The target is a bacterial protein of the murein L,D-transpeptidase catalytic domain family: MQYEIFAKAMTGRRSWAFSKNDLLTIIDFSQPSYKKRLYVLDLNKEKLLYRTYVAHGRKTGLTYAREFSNTPNSHQSSLGFYRTAETYRGRHGFSLRLDGLESQINDLARQRAIVMHAADYARESFVQEYGRLGRSLGCPALPPKLNRKIINKIKDGSCVFVYADDSEYLTSSQVFASPSG

The starting binder is an antibody Fv with a heavy and a light chain: VH: QVQLVQSGAEVKKPGASVKVSCKASGYFSELAPISWVRQAPGQGIEWMGWIVMVFEEGNYAQKVQGRVTMTTDRSTSTAYMDLRSLRSDDTAVYYCARMPIYDSSSSGRYDYKDVWGQGTTVTVSS VL: DVVMTQSPLSLPVTLGQPASISCRSSQSLLNGNGNNYLNWFQQRPGQSPRRLIYKASNRASGVPDRFSGSGSGTDFTLKISRVEAEDVGFYYCMQSLQYPLTFGGGTKVEIK

Co-folded model of the target and the binder:
Amino acid sequence: MQYEIFAKAMTGRRSWAFSKNDLLTIIDFSQPSYKKRLYVLDLNKEKLLYRTYVAHGRKTGLTYAREFSNTPNSHQSSLGFYRTAETYRGRHGFSLRLDGLESQINDLARQRAIVMHAADYARESFVQEYGRLGRSLGCPALPPKLNRKIINKIKDGSCVFVYADDSEYLTSSQVFASPSG
Amino acid sequence: QVQLVQSGAEVKKPGASVKVSCKASGYFSELAPISWVRQAPGQGIEWMGWIVMVFEEGNYAQKVQGRVTMTTDRSTSTAYMDLRSLRSDDTAVYYCARMPIYDSSSSGRYDYKDVWGQGTTVTVSS
Amino acid sequence: DVVMTQSPLSLPVTLGQPASISCRSSQSLLNGNGNNYLNWFQQRPGQSPRRLIYKASNRASGVPDRFSGSGSGTDFTLKISRVEAEDVGFYYCMQSLQYPLTFGGGTKVEIK
């Protein structure tokens, strides 16, 4: 992961309050899906807790995440800062709700039922067979072996930052737009 | 306490490569940058680049871009600097260091004490 | 690249007396956030460098209060209020505003 992505996360997360302020999850969609591009960081101990695969939405791209949306039913991932909320069991099993914090960028995430969940197509064995991960309907999907551990760690008020090298996001986000002073 | 222990001195011929190791002992921030610098005999300090243990992406000074690779091994808490196509003007003492770059946007996230390795002398001669 | 120029190159000092080292940058080190990204390092004979000052005027942890930094923009000063025998060595300024990070040429401090 490029250090500048981590620096952007550290800067931007200050725009909101988090009850679990010592945790930061970064999903780096500038990397292809065959890379371990999800990072869970302990900012107090200054350690990596988890690094693993994460799948993107099927309309976001194939191997590479290229297109993003806040639109319901787009089947696209959305970028930016989220707050983790409650867990529940749904059609994908143990799942974590995400509240989007950036207006017009990801603020429909709850309405769209964008959740972190397990998927068989997010396993390393899927990468070994197909050279990429499978794809969701817009949710960040995790390897089944790590899904519960990661969700239990980051649930109930931690920061998640979803990054891509996307010029529309970087110029329209109030966090990264030129400062007004 | 954190200590950085570097590999021993090396003598190389022009065109060869050198790989210097930098092992962290004690409590070590995995999010703090590890910088590499060098000091030629009788000269000042030159910054070569930096890497973070858990992000694995090296950041290099333009002067050494293309000849240097910085890597990490998290399991041994070790950083490496590999310098290729050595020239006689690469003769220097090479240091690894944890040098936090202070910024108001990043303040409070890292251990703020600088830690330096003991240095590794690399001599490049025919 | 930002060029850092130190003066003097050699500074003979008397124990217990003050000493002053100047550093000039080829461009302003003042960021829009109001901070000057200028650092001072000490290198004792046969030892690795040690940070003394960051953001122009802040002492690093464990640095004696006889060391102080001042200045803004392009002109900076390191002062030692009362020189001690252990202060012998080289002193470097370094800018951390932009890559590549660049050091001054150094100032040798030695006892008369």

The site combines the target's N-terminal end (Met1 to Phe6) with strands and a loop running from Tyr39 to Arg51. Heavy CDR1 lies along target Lys45 to Leu48, while heavy CDR2 covers a hydrophobic patch around target Tyr3, Phe6, Tyr39 and Leu41. Antibody residues are marked heavy or light and numbered sequentially along each chain.

Each mutant is compared with the parent sequence, meaning the best design so far. All structures and effects here come from computation, and none has been measured in the lab.

What happens when heavy Tyr110, in CDR3, changes to Pro?

Prediction: The change is expected to be neutral. Neither residue makes a lasting contact with the target in this parent sequence, so losing the aromatic ring apparently costs little. Tyr stays.

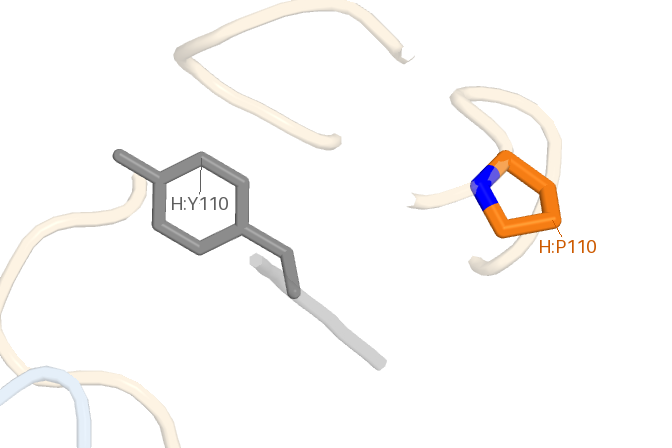
Heavy Tyr110 to Pro, with no target residue near enough to draw; close-ups show the old side chain in gray, the new in orange and target residues in blue. Only one of the repeated predictions is pictured each time, with dashes for its possible hydrogen bonds; the discussion ignores those that don't recur across predictions.

What about heavy Glu56 to Gln, in CDR2?

Prediction: Computed binding goes down. The Glu forms a salt bridge with target Arg51, whereas Gln, similar in size but uncharged, finds no stable partner. Hydrogen bonds from heavy Phe55 and Arg74 to the backbones of target Met1 and Leu48 also disappear, suggesting that the charge pair helps seat the surrounding interface. Glu is kept.

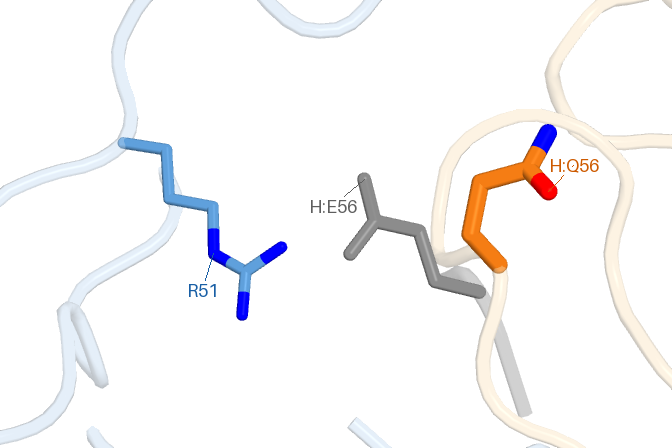
Heavy Glu56 to Gln, beside target Arg51.

How does heavy Val52 to Ala, in the same loop, fare?

Prediction: The modelled interaction gets weaker. Ala still touches target Tyr3, as Val does, but the antibody shifts. Heavy Tyr27, Asn59 and Tyr102 pick up contacts with target Glu46, Glu4 and Tyr3, while heavy Arg74 loses its hydrogen bond to target Leu48. The branched Val probably sets the spacing against the ring, and it stays.

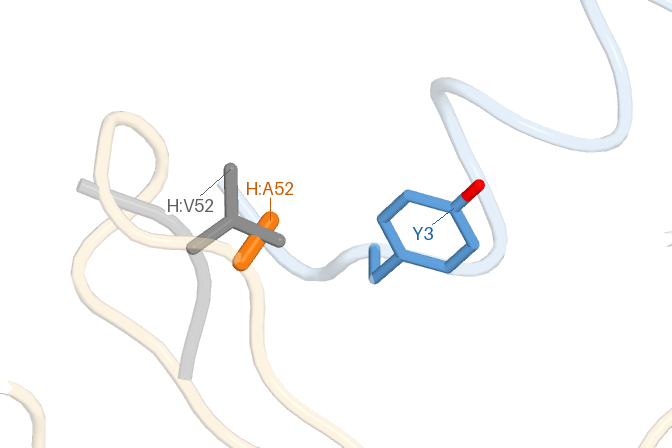
Heavy Val52 to Ala, beside target Tyr3.

What follows from changing heavy Leu31, in CDR1, to Ile?

Prediction: Computed binding is essentially unchanged. Leu rests against target Phe6, Leu41 and Glu46, and Ile keeps these contacts except for Leu41. A hydrophobic side chain of the same size seems to serve about as well, and the parent sequence stands.

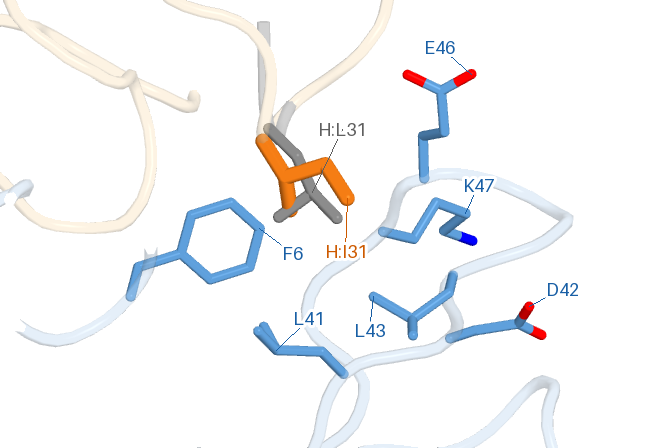
Heavy Leu31 to Ile, near target Phe6, Leu41 and Glu46.

And heavy Leu31 to Arg?

Prediction: Computed binding drops sharply. The mutant cannot be placed reliably on the target, so its contacts are unknown. A likely reason is that a long, charged side chain is costly to bury where Leu meets target Phe6 and Leu41. The change is discarded.

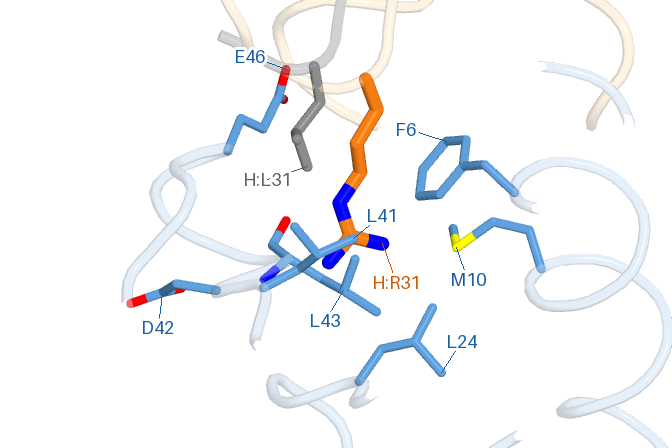
Heavy Leu31 to Arg, overlaid on the earlier pose near target Phe6, Met10, Leu41 and Glu46.

What does heavy Ser104 to Tyr do in CDR3?

Prediction: It is predicted to be neutral. Ser has no persistent partner, while Tyr lies against target Ala7 and Met10 and hydrogen bonds through its backbone to target Arg14. The contacts do not explain why this extra reach along the helix brings no gain. Ser remains.

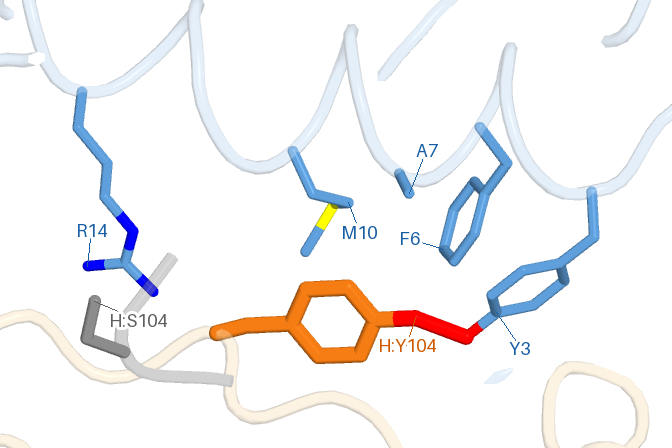
Heavy Ser104 to Tyr, near target Ala7, Met10 and Arg14.

What if heavy Tyr27 to Asp, Ser29 to Asp and Val52 to Trp come together?

Prediction: The modelled interaction gets much weaker, and no dependable pose emerges. In the parent sequence, heavy Tyr27 hydrogen bonds to the backbone of target Lys45, heavy Ser29 bonds to target Glu46, and heavy Val52 meets target Tyr3. The new acids may repel that Glu, or Trp may be too bulky, but their effects cannot be separated. None is kept.

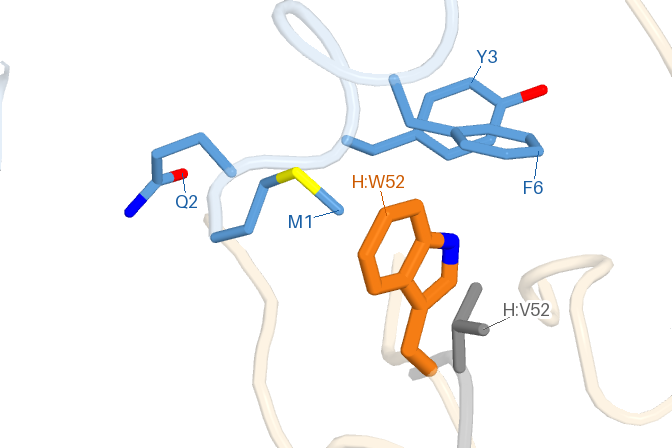
Heavy Val52 to Trp, with target Met1, Gln2, Tyr3 and Phe6.

How about heavy Pro33 to Glu, Phe55 to Leu and Ser105 to His?

Prediction: The combination is predicted to be strongly deleterious. Heavy Phe55 nestles among target Met1, Tyr3, Phe6, Tyr39 and Leu41, whereas Leu reaches only Met1 and Phe6 and loses the backbone bond to Met1. Heavy position 33 moves from target Tyr3 to Phe6, and heavy 105 goes from grazing target Arg14 to grazing Asn21 and Asp22.

The antibody shifts, making some new contacts but pulling heavy Tyr27 from target Lys45 and heavy Val54 from target Leu48. Lost aromatic packing and a charge beside the hydrophobic patch are both plausible causes. The parent sequence stands.

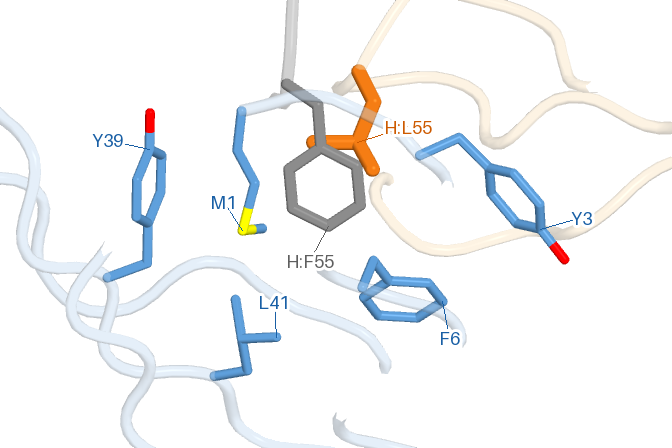
Heavy Phe55 to Leu, among target Met1, Tyr3, Phe6, Tyr39 and Leu41.

What is the effect of heavy Val54 to Phe, in CDR2?

Prediction: Computed binding goes down steeply. Val sits against target Leu48, and with Phe the complex has no trustworthy arrangement. There is probably too little room for a ring, so Val stays.

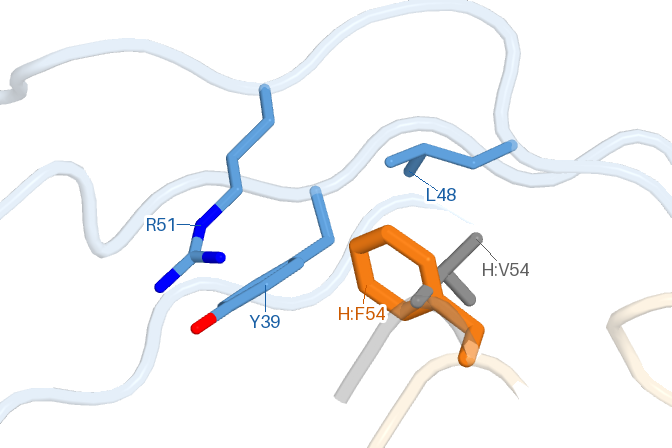
Heavy Val54 to Phe, with target Tyr39, Leu48 and Arg51.

What comes of heavy Glu57 to Thr, Ser106 to Gly and Ser107 to Thr?

Prediction: Computed binding goes up. Heavy Glu57 touches and hydrogen bonds to target Gln2, while the shorter Thr bonds to the backbone of target Met1. In CDR3, neither Ser engages the target steadily, nor does the new Gly, and heavy Thr107 only brushes target Arg14. The new bond or altered loop flexibility could be responsible, but no change is tested alone. All three enter the parent sequence.

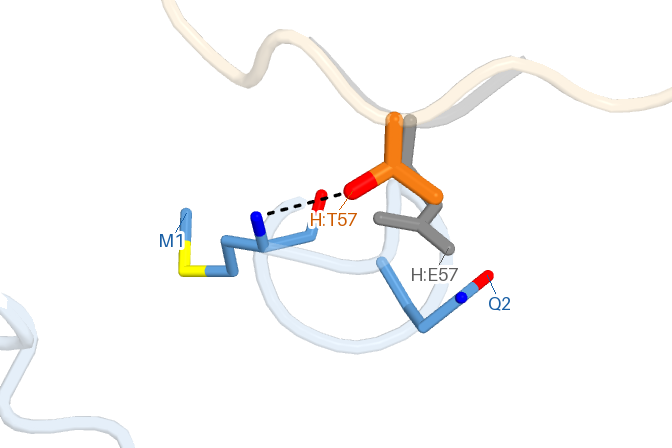
Heavy Glu57 to Thr, with target Met1 and Gln2.

How does this parent sequence respond to heavy Leu31 to Ala, Pro33 to Trp and Trp50 to Ile?

Prediction: Modelled binding is greatly reduced, and the antibody docks differently. Heavy position 31 leaves target Phe6 and Leu41 to lie along Glu46 to Leu48. Heavy 33 trades target Tyr3 for Phe6, Leu43 and Glu46, while heavy 50 still touches target Tyr3. Redistributing so much bulk probably spoils the fit, and the mutant is dropped.

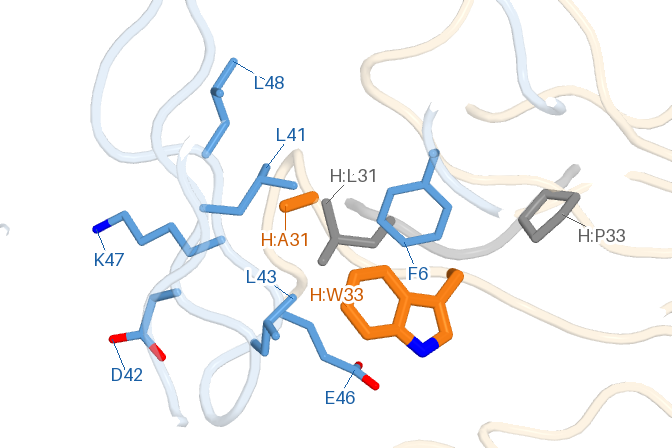
Heavy Leu31 to Ala and Pro33 to Trp, near target Phe6, Leu41, Leu43 and Glu46.

What about heavy Lys113 to Met, in CDR3?

Prediction: The modelled interaction gets stronger. Neither side chain holds a contact with the target, but heavy Ile101 now settles against target Phe6 and Glu46, and heavy Tyr102 against target Met10. The effect looks indirect: replacing a charge with a nonpolar chain may help the loop present its hydrophobic residues. Met joins the parent sequence.

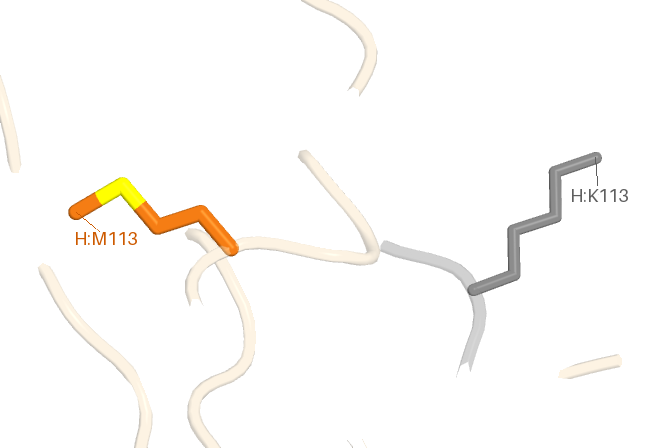
Heavy Lys113 to Met, with no target residue close enough to show.

What happens with heavy Glu30 to Asp, heavy Gly108 to Ala and light Leu97 to Ile?

Prediction: Computed binding is reduced. Asp preserves Glu's contacts with target Glu46, Lys47 and Leu48, and even adds a salt bridge to Lys47. The heavy Phe28 backbone also bonds to that Lys, but heavy Phe55 loses touch with target Leu41. The other changed positions have no regular target partner before or after, so the cause is unresolved. None is adopted.

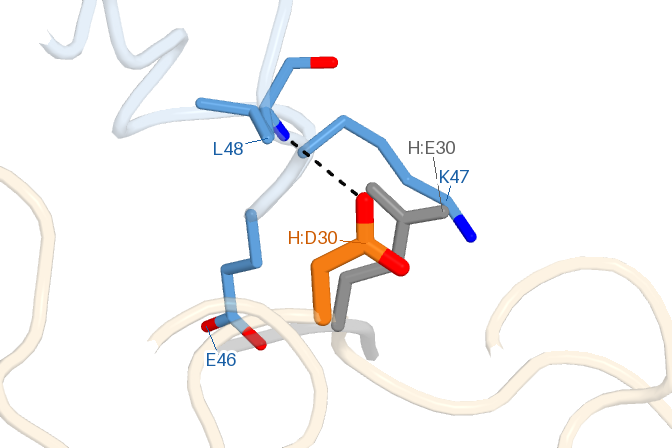
Heavy Glu30 to Asp, with target Glu46, Lys47 and Leu48.

And if heavy Glu30 to Asp and Gly108 to Ala come with heavy Pro100 to Arg?

Prediction: This set is also predicted to be deleterious. Heavy Asp30 retains the strand contacts, and heavy Ala108 remains unengaged. Where Pro only skims target Tyr3, Arg forms a salt bridge with target Glu46, but heavy Ile101 comes away from target Phe6 and Glu46. Lost packing may outweigh a new charge pair in both mutants, though either shared change could be at fault. The parent sequence is retained.

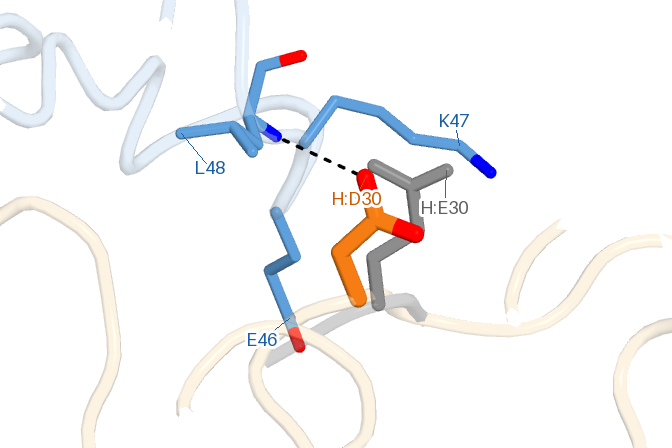
Heavy Glu30 to Asp in this mutant, beside target Glu46, Lys47 and Leu48.

What does heavy Val54 to Ala do?

Prediction: Computed binding stays about level. Val's packing against target Leu48 gives way to glancing contact with target Tyr39 and Leu48. Taken with the Phe mutant, this suggests that the position tolerates lost bulk far better than added bulk. Val is kept.

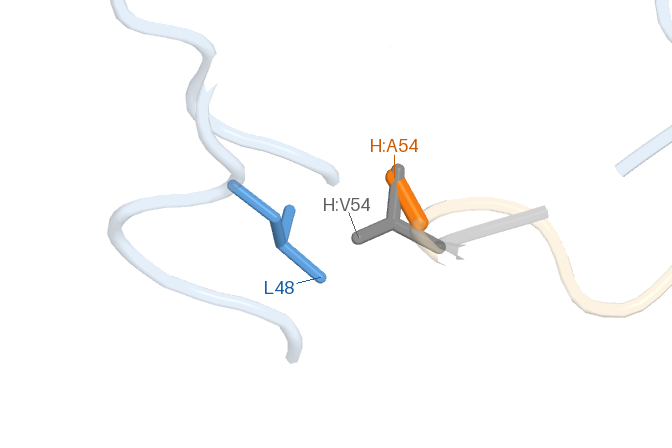
Heavy Val54 to Ala, beside target Leu48.

How does heavy Tyr110 to Pro fare in the current parent sequence?

Prediction: It is again expected to be neutral. This time the Tyr touches and hydrogen bonds to target Glu46, while Pro rests on target Tyr3. Heavy Ile101 loses target Phe6, and heavy Arg109 loses its salt bridge to target Glu46. New hydrogen bonds from the backbones of heavy Ser104 and Gly108 to target Arg14 and Tyr3 may compensate. Tyr stays.

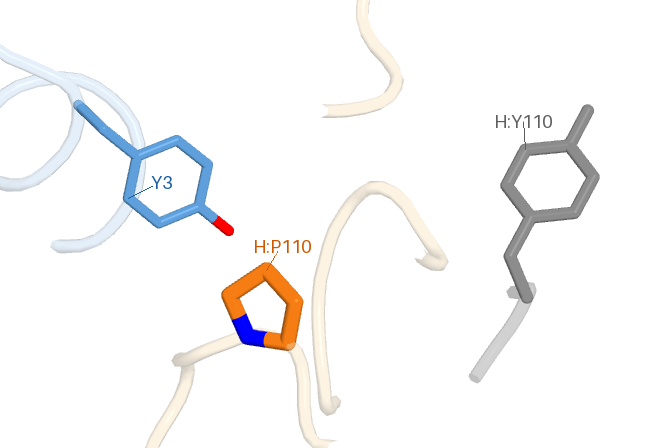
Heavy Tyr110 to Pro, beside target Tyr3.

What about Leu101 to Phe in light CDR3?

Prediction: The modelled interaction weakens. Neither residue makes sustained contact with the target, so the contacts offer no explanation. The ring might disturb how the light and heavy chains fit together. Leu remains.

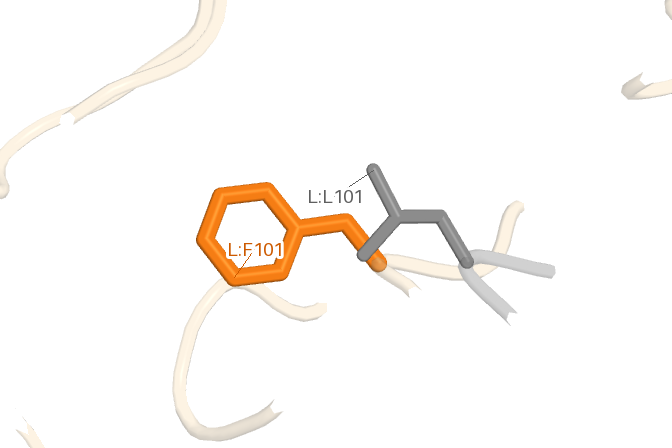
Light Leu101 to Phe, with no target residue near enough to draw.

The best design overall carries heavy Glu57 to Thr, Ser106 to Gly, Ser107 to Thr and Lys113 to Met. It is predicted to bind better than the starting antibody, and its interface is modelled with confidence.

Its sequence is: VH: QVQLVQSGAEVKKPGASVKVSCKASGYFSELAPISWVRQAPGQGIEWMGWIVMVFETGNYAQKVQGRVTMTTDRSTSTAYMDLRSLRSDDTAVYYCARMPIYDSSGTGRYDYMDVWGQGTTVTVSS VL: DVVMTQSPLSLPVTLGQPASISCRSSQSLLNGNGNNYLNWFQQRPGQSPRRLIYKASNRASGVPDRFSGSGSGTDFTLKISRVEAEDVGFYYCMQSLQYPLTFGGGTKVEIK

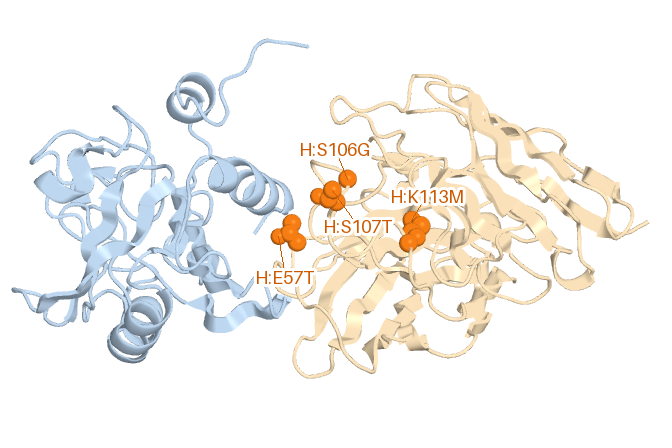
The final complex, with the target in pale blue, the antibody in pale orange and side chains that differ from the start as orange spheres.

For this target, the predictions favor a snug hydrophobic center supplied by the heavy chain. Heavy Phe55 spreads its ring across the patch around target Tyr3, Phe6, Tyr39 and Leu41, while heavy Trp50 and Val52 meet target Tyr3. Heavy position 31 suits Leu or Ile, and heavy 54 suits a small residue such as Val or Ala.

Around that center, they favor an acid at heavy 56 facing target Arg51, along with hydrogen bonds to the target backbone from heavy Tyr27, Glu30, Thr57 and framework Arg74. With Met at heavy 113, CDR3 lays Ile101 and Tyr102 along the target helix. Heavy Arg109 and Tyr110 engage target Glu46, although that Tyr appears replaceable.

The predictions argue against Arg at heavy 31, a bulky ring at heavy 54, shrinking heavy Val52, neutralizing heavy Glu56, and Phe at light 101. They also suggest caution about any new salt bridge that comes at the expense of existing hydrophobic packing.